# Designing a nanobody against SecB

The target is preprotein translocase subunit SecB from a Prolixibacteraceae bacterium, possibly a single domain of it. The binding site lies mostly across strands, where a hydrophobic patch is bordered by charged side chains and two helical glutamates.

Target sequence: MEQVNINFQLKGIELLDINLNSPQIPLNPERIYNFNINIEQRISKEEKLVIVITSIDLVHEPDKQCHATIKTSCIFFVENILDFVSANSQQIDLPEHFIITLNSISLSTTRGIMFSQFKGTFMHHVLLPILDPSTLKLTKLDAE

Starting nanobody (VHH): EVQLVESGGGLVQAGGSLRLSCVASGITSGLYFMAWYRQPPGNERDWVATIVSNLTLYADSVKGRFTVSRDNAKNTLYLQMNSLEPEDTATYYCWDLYREIWGQGTLVTVSS

Computed backbone of the complex, before any changes:
Amino acid sequence: MEQVNINFQLKGIELLDINLNSPQIPLNPERIYNFNINIEQRISKEEKLVIVITSIDLVHEPDKQCHATIKTSCIFFVENILDFVSANSQQIDLPEHFIITLNSISLSTTRGIMFSQFKGTFMHHVLLPILDPSTLKLTKLDAE
Amino acid sequence: EVQLVESGGGLVQAGGSLRLSCVASGITSGLYFMAWYRQPPGNERDWVATIVSNLTLYADSVKGRFTVSRDNAKNTLYLQMNSLEPEDTATYYCWDLYREIWGQGTLVTVSS
Repeated sequence: MEQVNINFQLKGIELLDINLNSPQIPLNPERIYNFNINIEQRISKEEKLVIVITSIDLVHEPDKQCHATIKTSCIFFVENILDFVSANSQQIDLPEHFIITLNSISLSTTRGIMFSQFKGTFMHHVLLPILDPSTLKLTKLDAE
Repeated sequence: EVQLVESGGGLVQAGGSLRLSCVASGITSGLYFMAWYRQPPGNERDWVATIVSNLTLYADSVKGRFTVSRDNAKNTLYLQMNSLEPEDTATYYCWDLYREIWGQGTLVTVSS
């Protein structure tokens, strides 16, 4: 069985939004955040683009309050994206392993952005953990 | 509520130029994922140009004649249209790919 190779490039990165809600009391150095992560995609057949948008809410475990939110995007050019158009629906149907790959790159990029943005703030020790790639397959795969 | 409003359309002779504007209201972040589409009379809406981050892309029919740009300080997307041909006659729409909203359109008529 032949595997279809997917030729893609990272073309852009954007910080779409960031909010920091500083508590009045210094944080416990053992910090404990729950990371609520949402990853979604926008696909454009005409431009051969997949835009992965990552939203993360950082909820401080002891006080249950959101201390930070961040939203980023990674813009991928997929040269052979049209190989994945369904014959019956005209929708793009990307392979699961490729979705996981794009989401993994996007999370790693977001980790770097968070590190840079949190430097010099009350969040300066917070780092997005490494996640199981199998959890990254949930996406929205519609073209408009 | 986010809204997109196009302007700058009108009647122009073949070979002429127009600059379209699309002003976004109700947004707090920049216009990072924007496109221009056009709908010729009696036809479906066709892709014209896209600007995503600093990447610009054009349909083959407008390459070299049209330039998309934006000014995030003014929340405005632009389409500079040069060397206009009668086949460019259409209602032009801006599209926000991220927010998935359309503008109301601006009519461009190119006379021979």

All structures and binding effects described here are computed, and none has been measured. Residues are numbered sequentially along each chain, not by an antibody scheme. Every swap is in the binder, and each design is built from and compared with the reference, the best design up to that point.

## The hydrophobic patch and its polar border

Design 1: what does Ser29Leu/Phe33Ile do? In CDR1, Ser29 grazes target Leu16, while Phe33 rests against target Leu16, Ile51, Ser73 and Ile75.

Prediction: It binds worse, with no reliable placement on the target. Isoleucine may cover the patch less well than a flat ring, but either swap could be responsible.

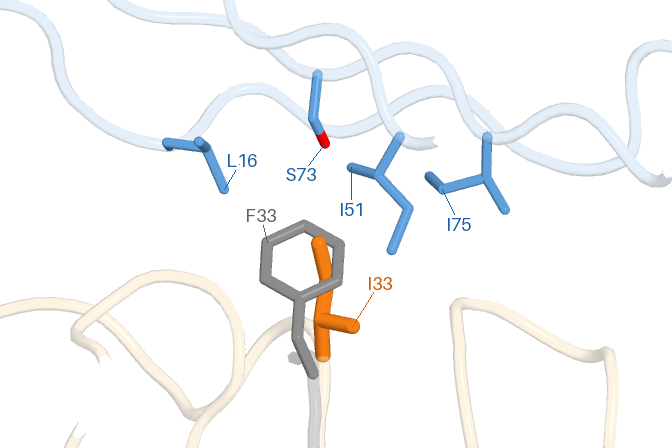
Phe33Ile near target Leu16, Ile51, Ser73 and Ile75, with the old side chain gray, the new one orange and target residues blue. These views use one predicted model apiece and draw its polar contacts as dashes; the description keeps to bonds found in a majority of the models.

Design 2: how does Phe33Tyr/Trp95Arg fare? Phe33 covers that same patch, and Trp95 in CDR3 only brushes target Glu144.

Prediction: Binding is expected to be worse, and the pose is uncertain. A hydroxyl may be costly to bury on the patch, or the tryptophan may be needed.

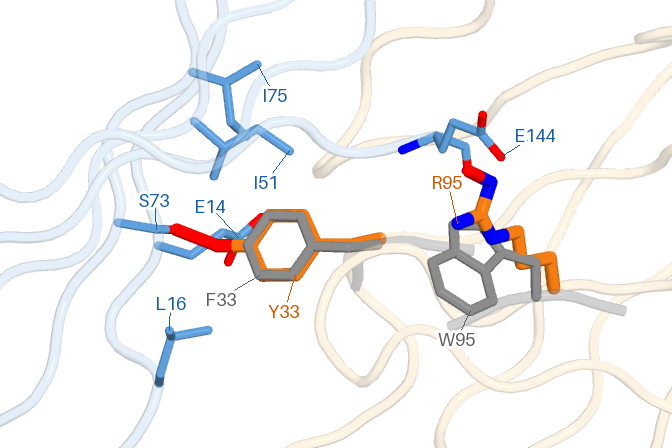
Phe33Tyr/Trp95Arg with target Leu16, Ile51, Ile75 and Glu144.

Design 3: what follows from Thr50Ile/Tyr98Arg? Thr50 in CDR2 hydrogen-bonds to target Glu47. Tyr98 in CDR3 touches target Ile53 and hydrogen-bonds to Lys71 and, through the backbone, Arg42.

Prediction: This design is predicted to bind worse and finds no dependable pose. Isoleucine lacks threonine's hydroxyl, and arginine would bring positive charge near two basic target residues, so either could hurt.

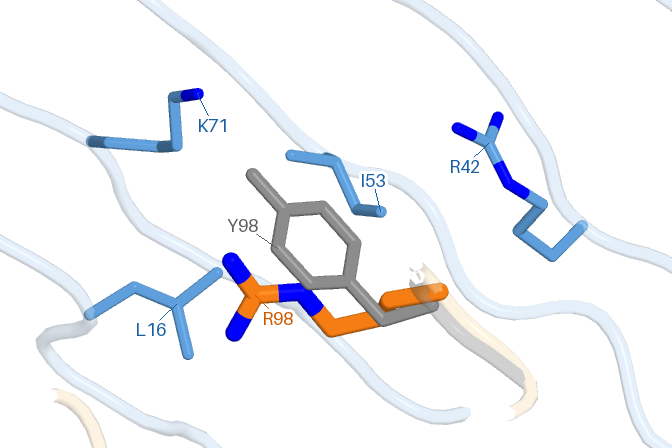
Tyr98Arg, laid onto the earlier design's pose, with target Leu16, Arg42, Ile53 and Lys71.

Design 4: what about Trp95Asp alone, given the tryptophan's faint contact with target Glu144?

Prediction: Worse binding is computed, again without a trustworthy pose. So light a contact does not explain this. Since the design with arginine here also suffers, the ring may support the nanobody's own structure.

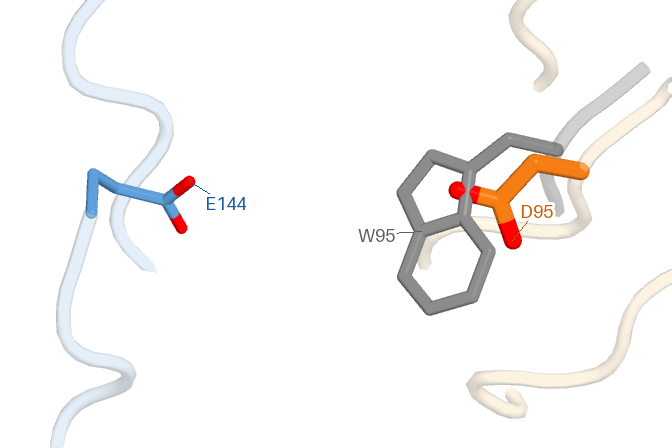
Trp95Asp beside target Glu144.

## The strand around target Glu14

Design 5: what is the effect of Tyr32Phe/Ser53Ile? Tyr32 in CDR1 lies against target Glu14 and Leu16, and Ser53 in CDR2 hydrogen-bonds to that glutamate.

Prediction: The pair is predicted to bind worse, leaving the docking unresolved. Two hydroxyls disappear beside a charged residue, and isoleucine may crowd the strand.

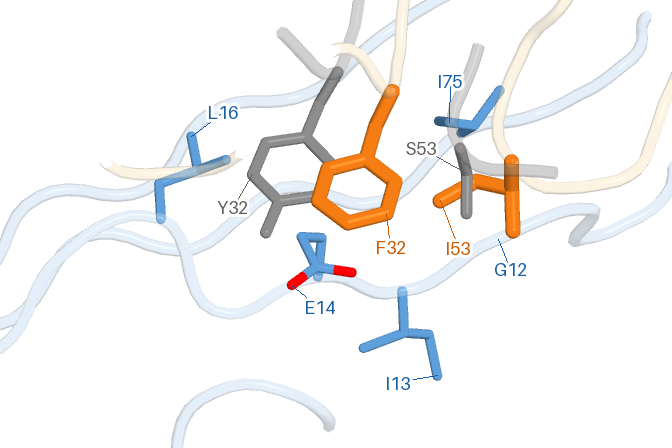
Tyr32Phe/Ser53Ile with target Gly12, Glu14, Leu16 and Ile75.

Design 6: and Tyr32Phe/Ser53Phe, which replaces the same two neighbors of target Glu14?

Prediction: It too binds worse, with no credible pose. Bulk at 53 is a plausible cause, but both designs also share Tyr32Phe.

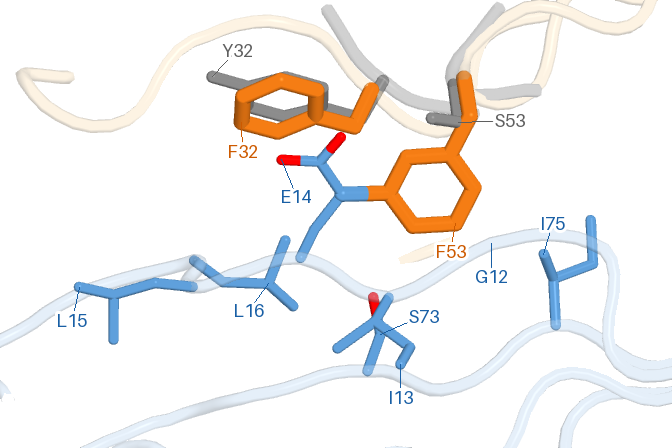
Tyr32Phe/Ser53Phe with target Gly12, Glu14, Leu16 and Ile75.

## CDR3 beside target Arg42

Design 7: how does Leu97Phe change things? Leu97 makes only glancing contact with target Arg42 and Ile51.

Prediction: The design is predicted to bind better and becomes the reference. Phe97 settles against both residues and forms a backbone hydrogen bond to Arg42. Binder Tyr98 gains target Leu16 and Ile51, while binder Phe33 trades Ile75 for Leu49, and CDR2 loses some contact. The broader ring probably fills space that leucine leaves open.

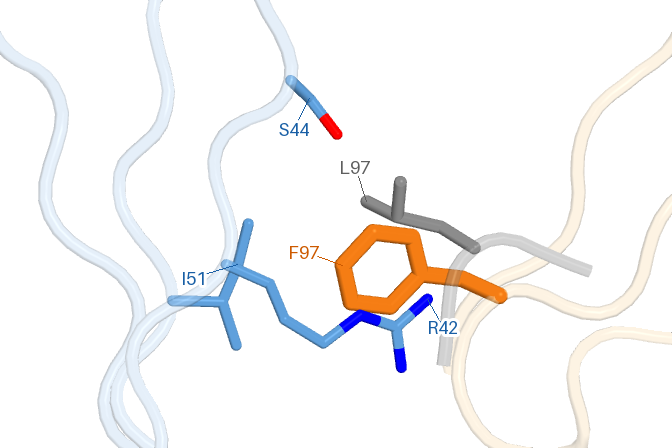
Leu97Phe with target Arg42, Ser44 and Ile51.

## The CDR1 and CDR2 flanks

Design 8: what does Ser29Ala/Leu57Val bring? Ser29 skims target Leu16, and Leu57 in CDR2 reaches target Glu47 and Leu49.

Prediction: Modelled binding is worse. Ala29 keeps the faint contact, but Val57 reaches only Glu47. The lost hydrophobic contact is the likelier cause, though it is not isolated.

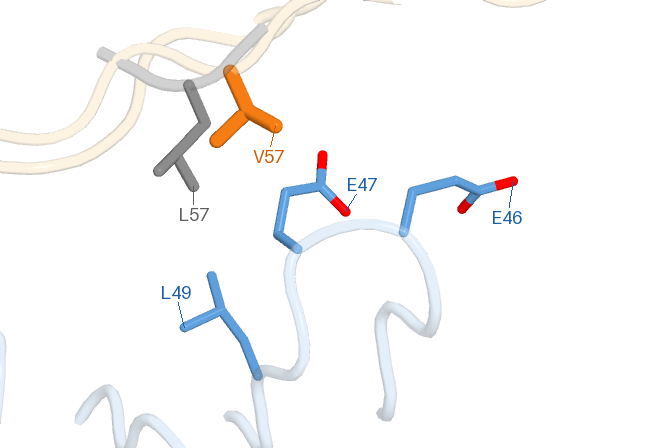
Leu57Val with target Glu46, Glu47 and Leu49.

Design 9: what happens with Leu55Ala, where the CDR2 leucine leans on target Lys11?

Prediction: This swap is predicted to bind worse. Ala55 has no lasting contact with the target, probably because a methyl group cannot reach the lysine's carbon chain.

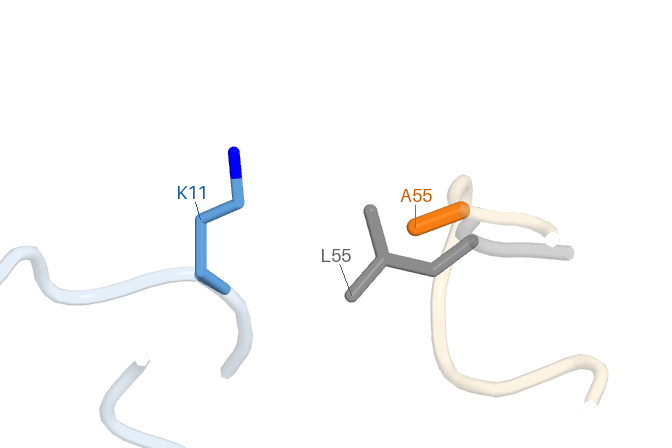
Leu55Ala beside target Lys11.

Design 10: how does Ser29Asn/Tyr32His compare? Ser29 lightly meets target Leu16, while Tyr32 rests on target Glu14 and Leu16.

Prediction: Binding is expected to be better, and both swaps carry forward. Asn29 hydrogen-bonds to target Asp17, and His32 keeps the tyrosine's contacts while adding a hydrogen bond to Glu14. Hydrogen-bond donors seem to suit this acidic edge, though the credit cannot be divided.

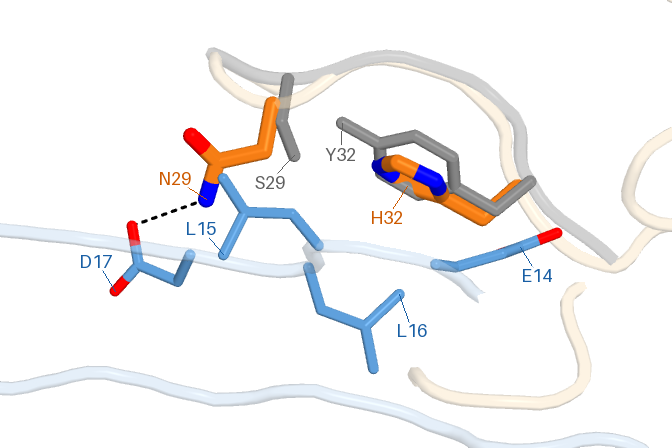
Ser29Asn/Tyr32His with target Glu14, Leu16 and Asp17.

Design 11: what comes of Phe33Trp/Ser53Asn? Phe33 now touches target Leu49 and Ile51, and Ser53 has a backbone hydrogen bond to target Glu14.

Prediction: It is predicted to bind far worse. Both new residues keep those contacts, and Asn53 also presses against Glu14, but binder Phe97 loses target Ile51. The larger side chains may disturb the fit, although the contacts hardly account for so large a drop.

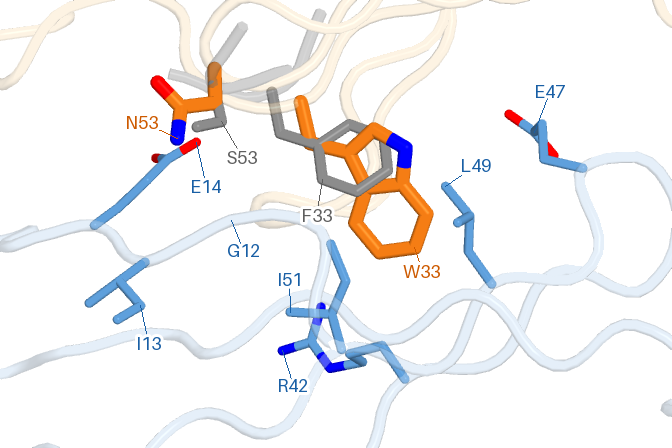
Phe33Trp/Ser53Asn with target Glu14, Arg42, Leu49 and Ile51.

Design 12: what about Val52Ala/Ser53Ala? In CDR2, Val52 touches target Ile75, and Ser53 holds target Glu14 through the backbone.

Prediction: This design binds better and is the new reference. Ala52 only grazes Glu14 and Ile75, while Ala53 keeps the backbone bond and sits against Glu14. Together, the smaller side chains may let the loop lie closer to the strand.

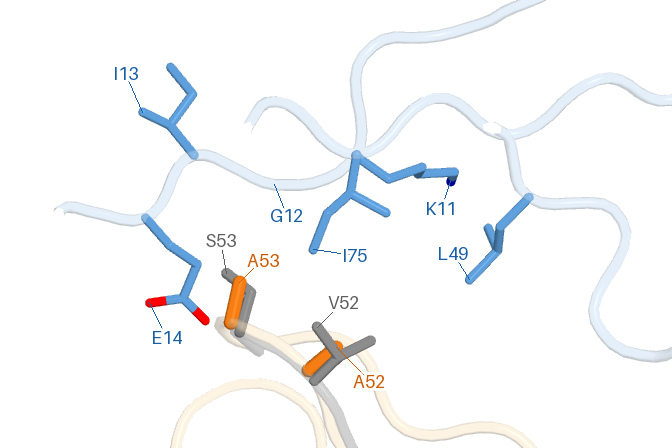
Val52Ala/Ser53Ala with target Lys11, Gly12, Glu14 and Ile75.

Design 13: how does Leu55Asp fare, with the leucine now touching target Lys11 and Leu49?

Prediction: Far worse binding is computed. Asp55 forms a salt bridge with Lys11 but gives up Leu49, and binder Ala53 loses its snug fit against target Glu14. An exposed ion pair apparently cannot make up for the hydrophobic contact.

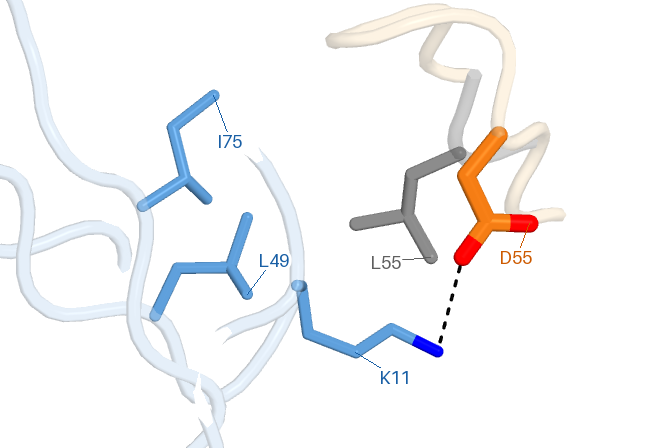
Leu55Asp with target Lys11, Leu49 and Ile75.

## Target Asp17 and Arg42

Design 14: what does Asn29Ser/Phe97Ile do? Asn29 hydrogen-bonds to target Asp17. Phe97 covers target Arg42 and Ile51, with a backbone bond to the arginine.

Prediction: The design is predicted to bind far worse. Ser29 loses regular contact, Ile97 only skims target Arg42, Ser44 and Ile51, and binder His32 lets go of target Glu14. Weakening two separate anchors probably shifts the whole interface.

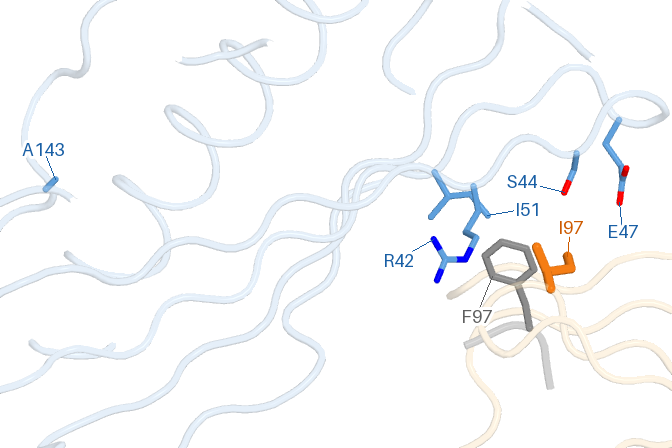
Phe97Ile with target Arg42, Ser44 and Ile51.

Design 15: and Asn29Arg/Phe97Gln, replacing the same partners of target Asp17, Arg42 and Ile51?

Prediction: It also binds far worse. Arg29 makes a salt bridge with Asp17 and a hydrogen bond to target Asn19. Gln97 keeps the backbone bond and Ile51 but no longer lies against Arg42. Losing the ring may outweigh the polar gains, though Arg29 could carry its own cost.

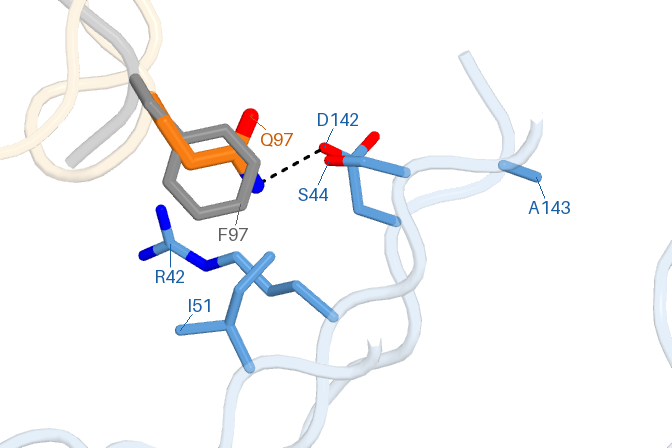
Phe97Gln with target Arg42, Ser44 and Ile51.

## CDR2 beside target Lys11

Design 16: what is the effect of Leu55Phe, where the leucine spans target Lys11 and Leu49?

Prediction: Binding is predicted to be better, and the swap is kept. Phe55 retains both contacts and reaches target Ile75, while the hydrogen bond to target Glu14 passes from binder His32 to Tyr98. Taken with alanine and aspartate, this suggests that the position rewards a large hydrophobic surface.

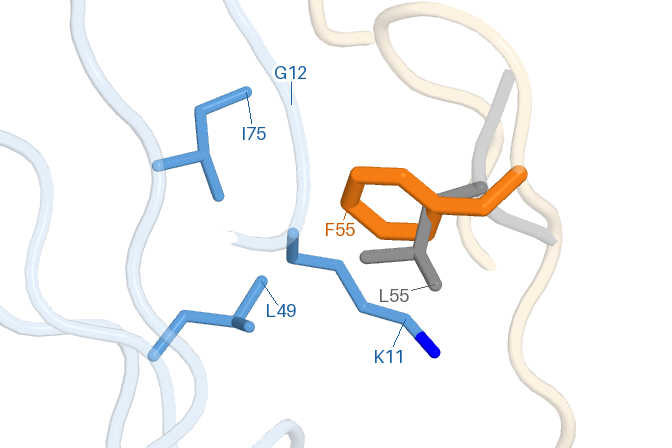
Leu55Phe with target Lys11, Gly12, Leu49 and Ile75.

## What this target wants from a binder

Design 16 is the best overall, carrying Ser29Asn/Tyr32His/Val52Ala/Ser53Ala/Leu55Phe/Leu97Phe. It is predicted to bind far better than the start, and its modelled interface is confident.

Final sequence: EVQLVESGGGLVQAGGSLRLSCVASGITNGLHFMAWYRQPPGNERDWVATIAANFTLYADSVKGRFTVSRDNAKNTLYLQMNSLEPEDTATYYCWDFYREIWGQGTLVTVSS

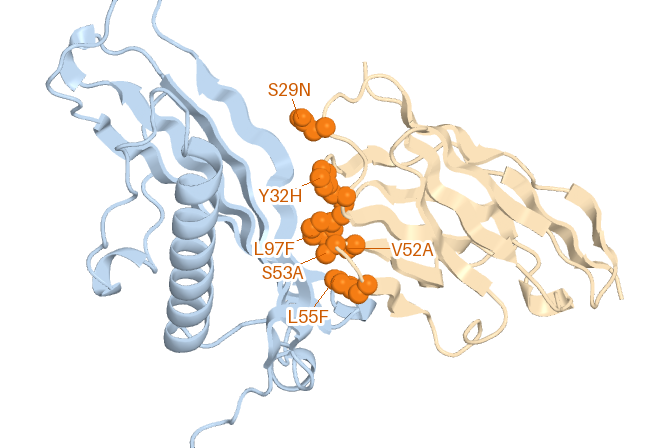
The whole final complex, with the target pale blue, the binder pale orange and side chains that differ from the start as orange spheres.

The predictions favor aromatic cover for the target's hydrophobic patch: binder Phe33 over Leu49 and Ile51, Phe55 over Lys11, Leu49 and Ile75, Phe97 over Arg42 and Ile51, and Tyr98 over Leu16, Ile51 and Ile53. The gains at 55 and 97 have the clearest support, since each comes from a single swap.

Around the patch, they favor binder Asn29 and His32 facing the target's acidic strand, alanines at 52 and 53, and leucine at 57. Binder Trp47 and Thr50 hydrogen-bond to target Glu47, and binder Glu100 forms a salt bridge with target Arg42, though none of these is tested alone.

The predictions argue against replacing binder Trp95 with a charged residue, or putting a small or acidic one at 55. On the evidence of paired swaps, they also disfavor bulk at 53 and replacing Phe33 or Phe97. Both designs that gain a salt bridge while giving up other close contact are predicted to bind far worse.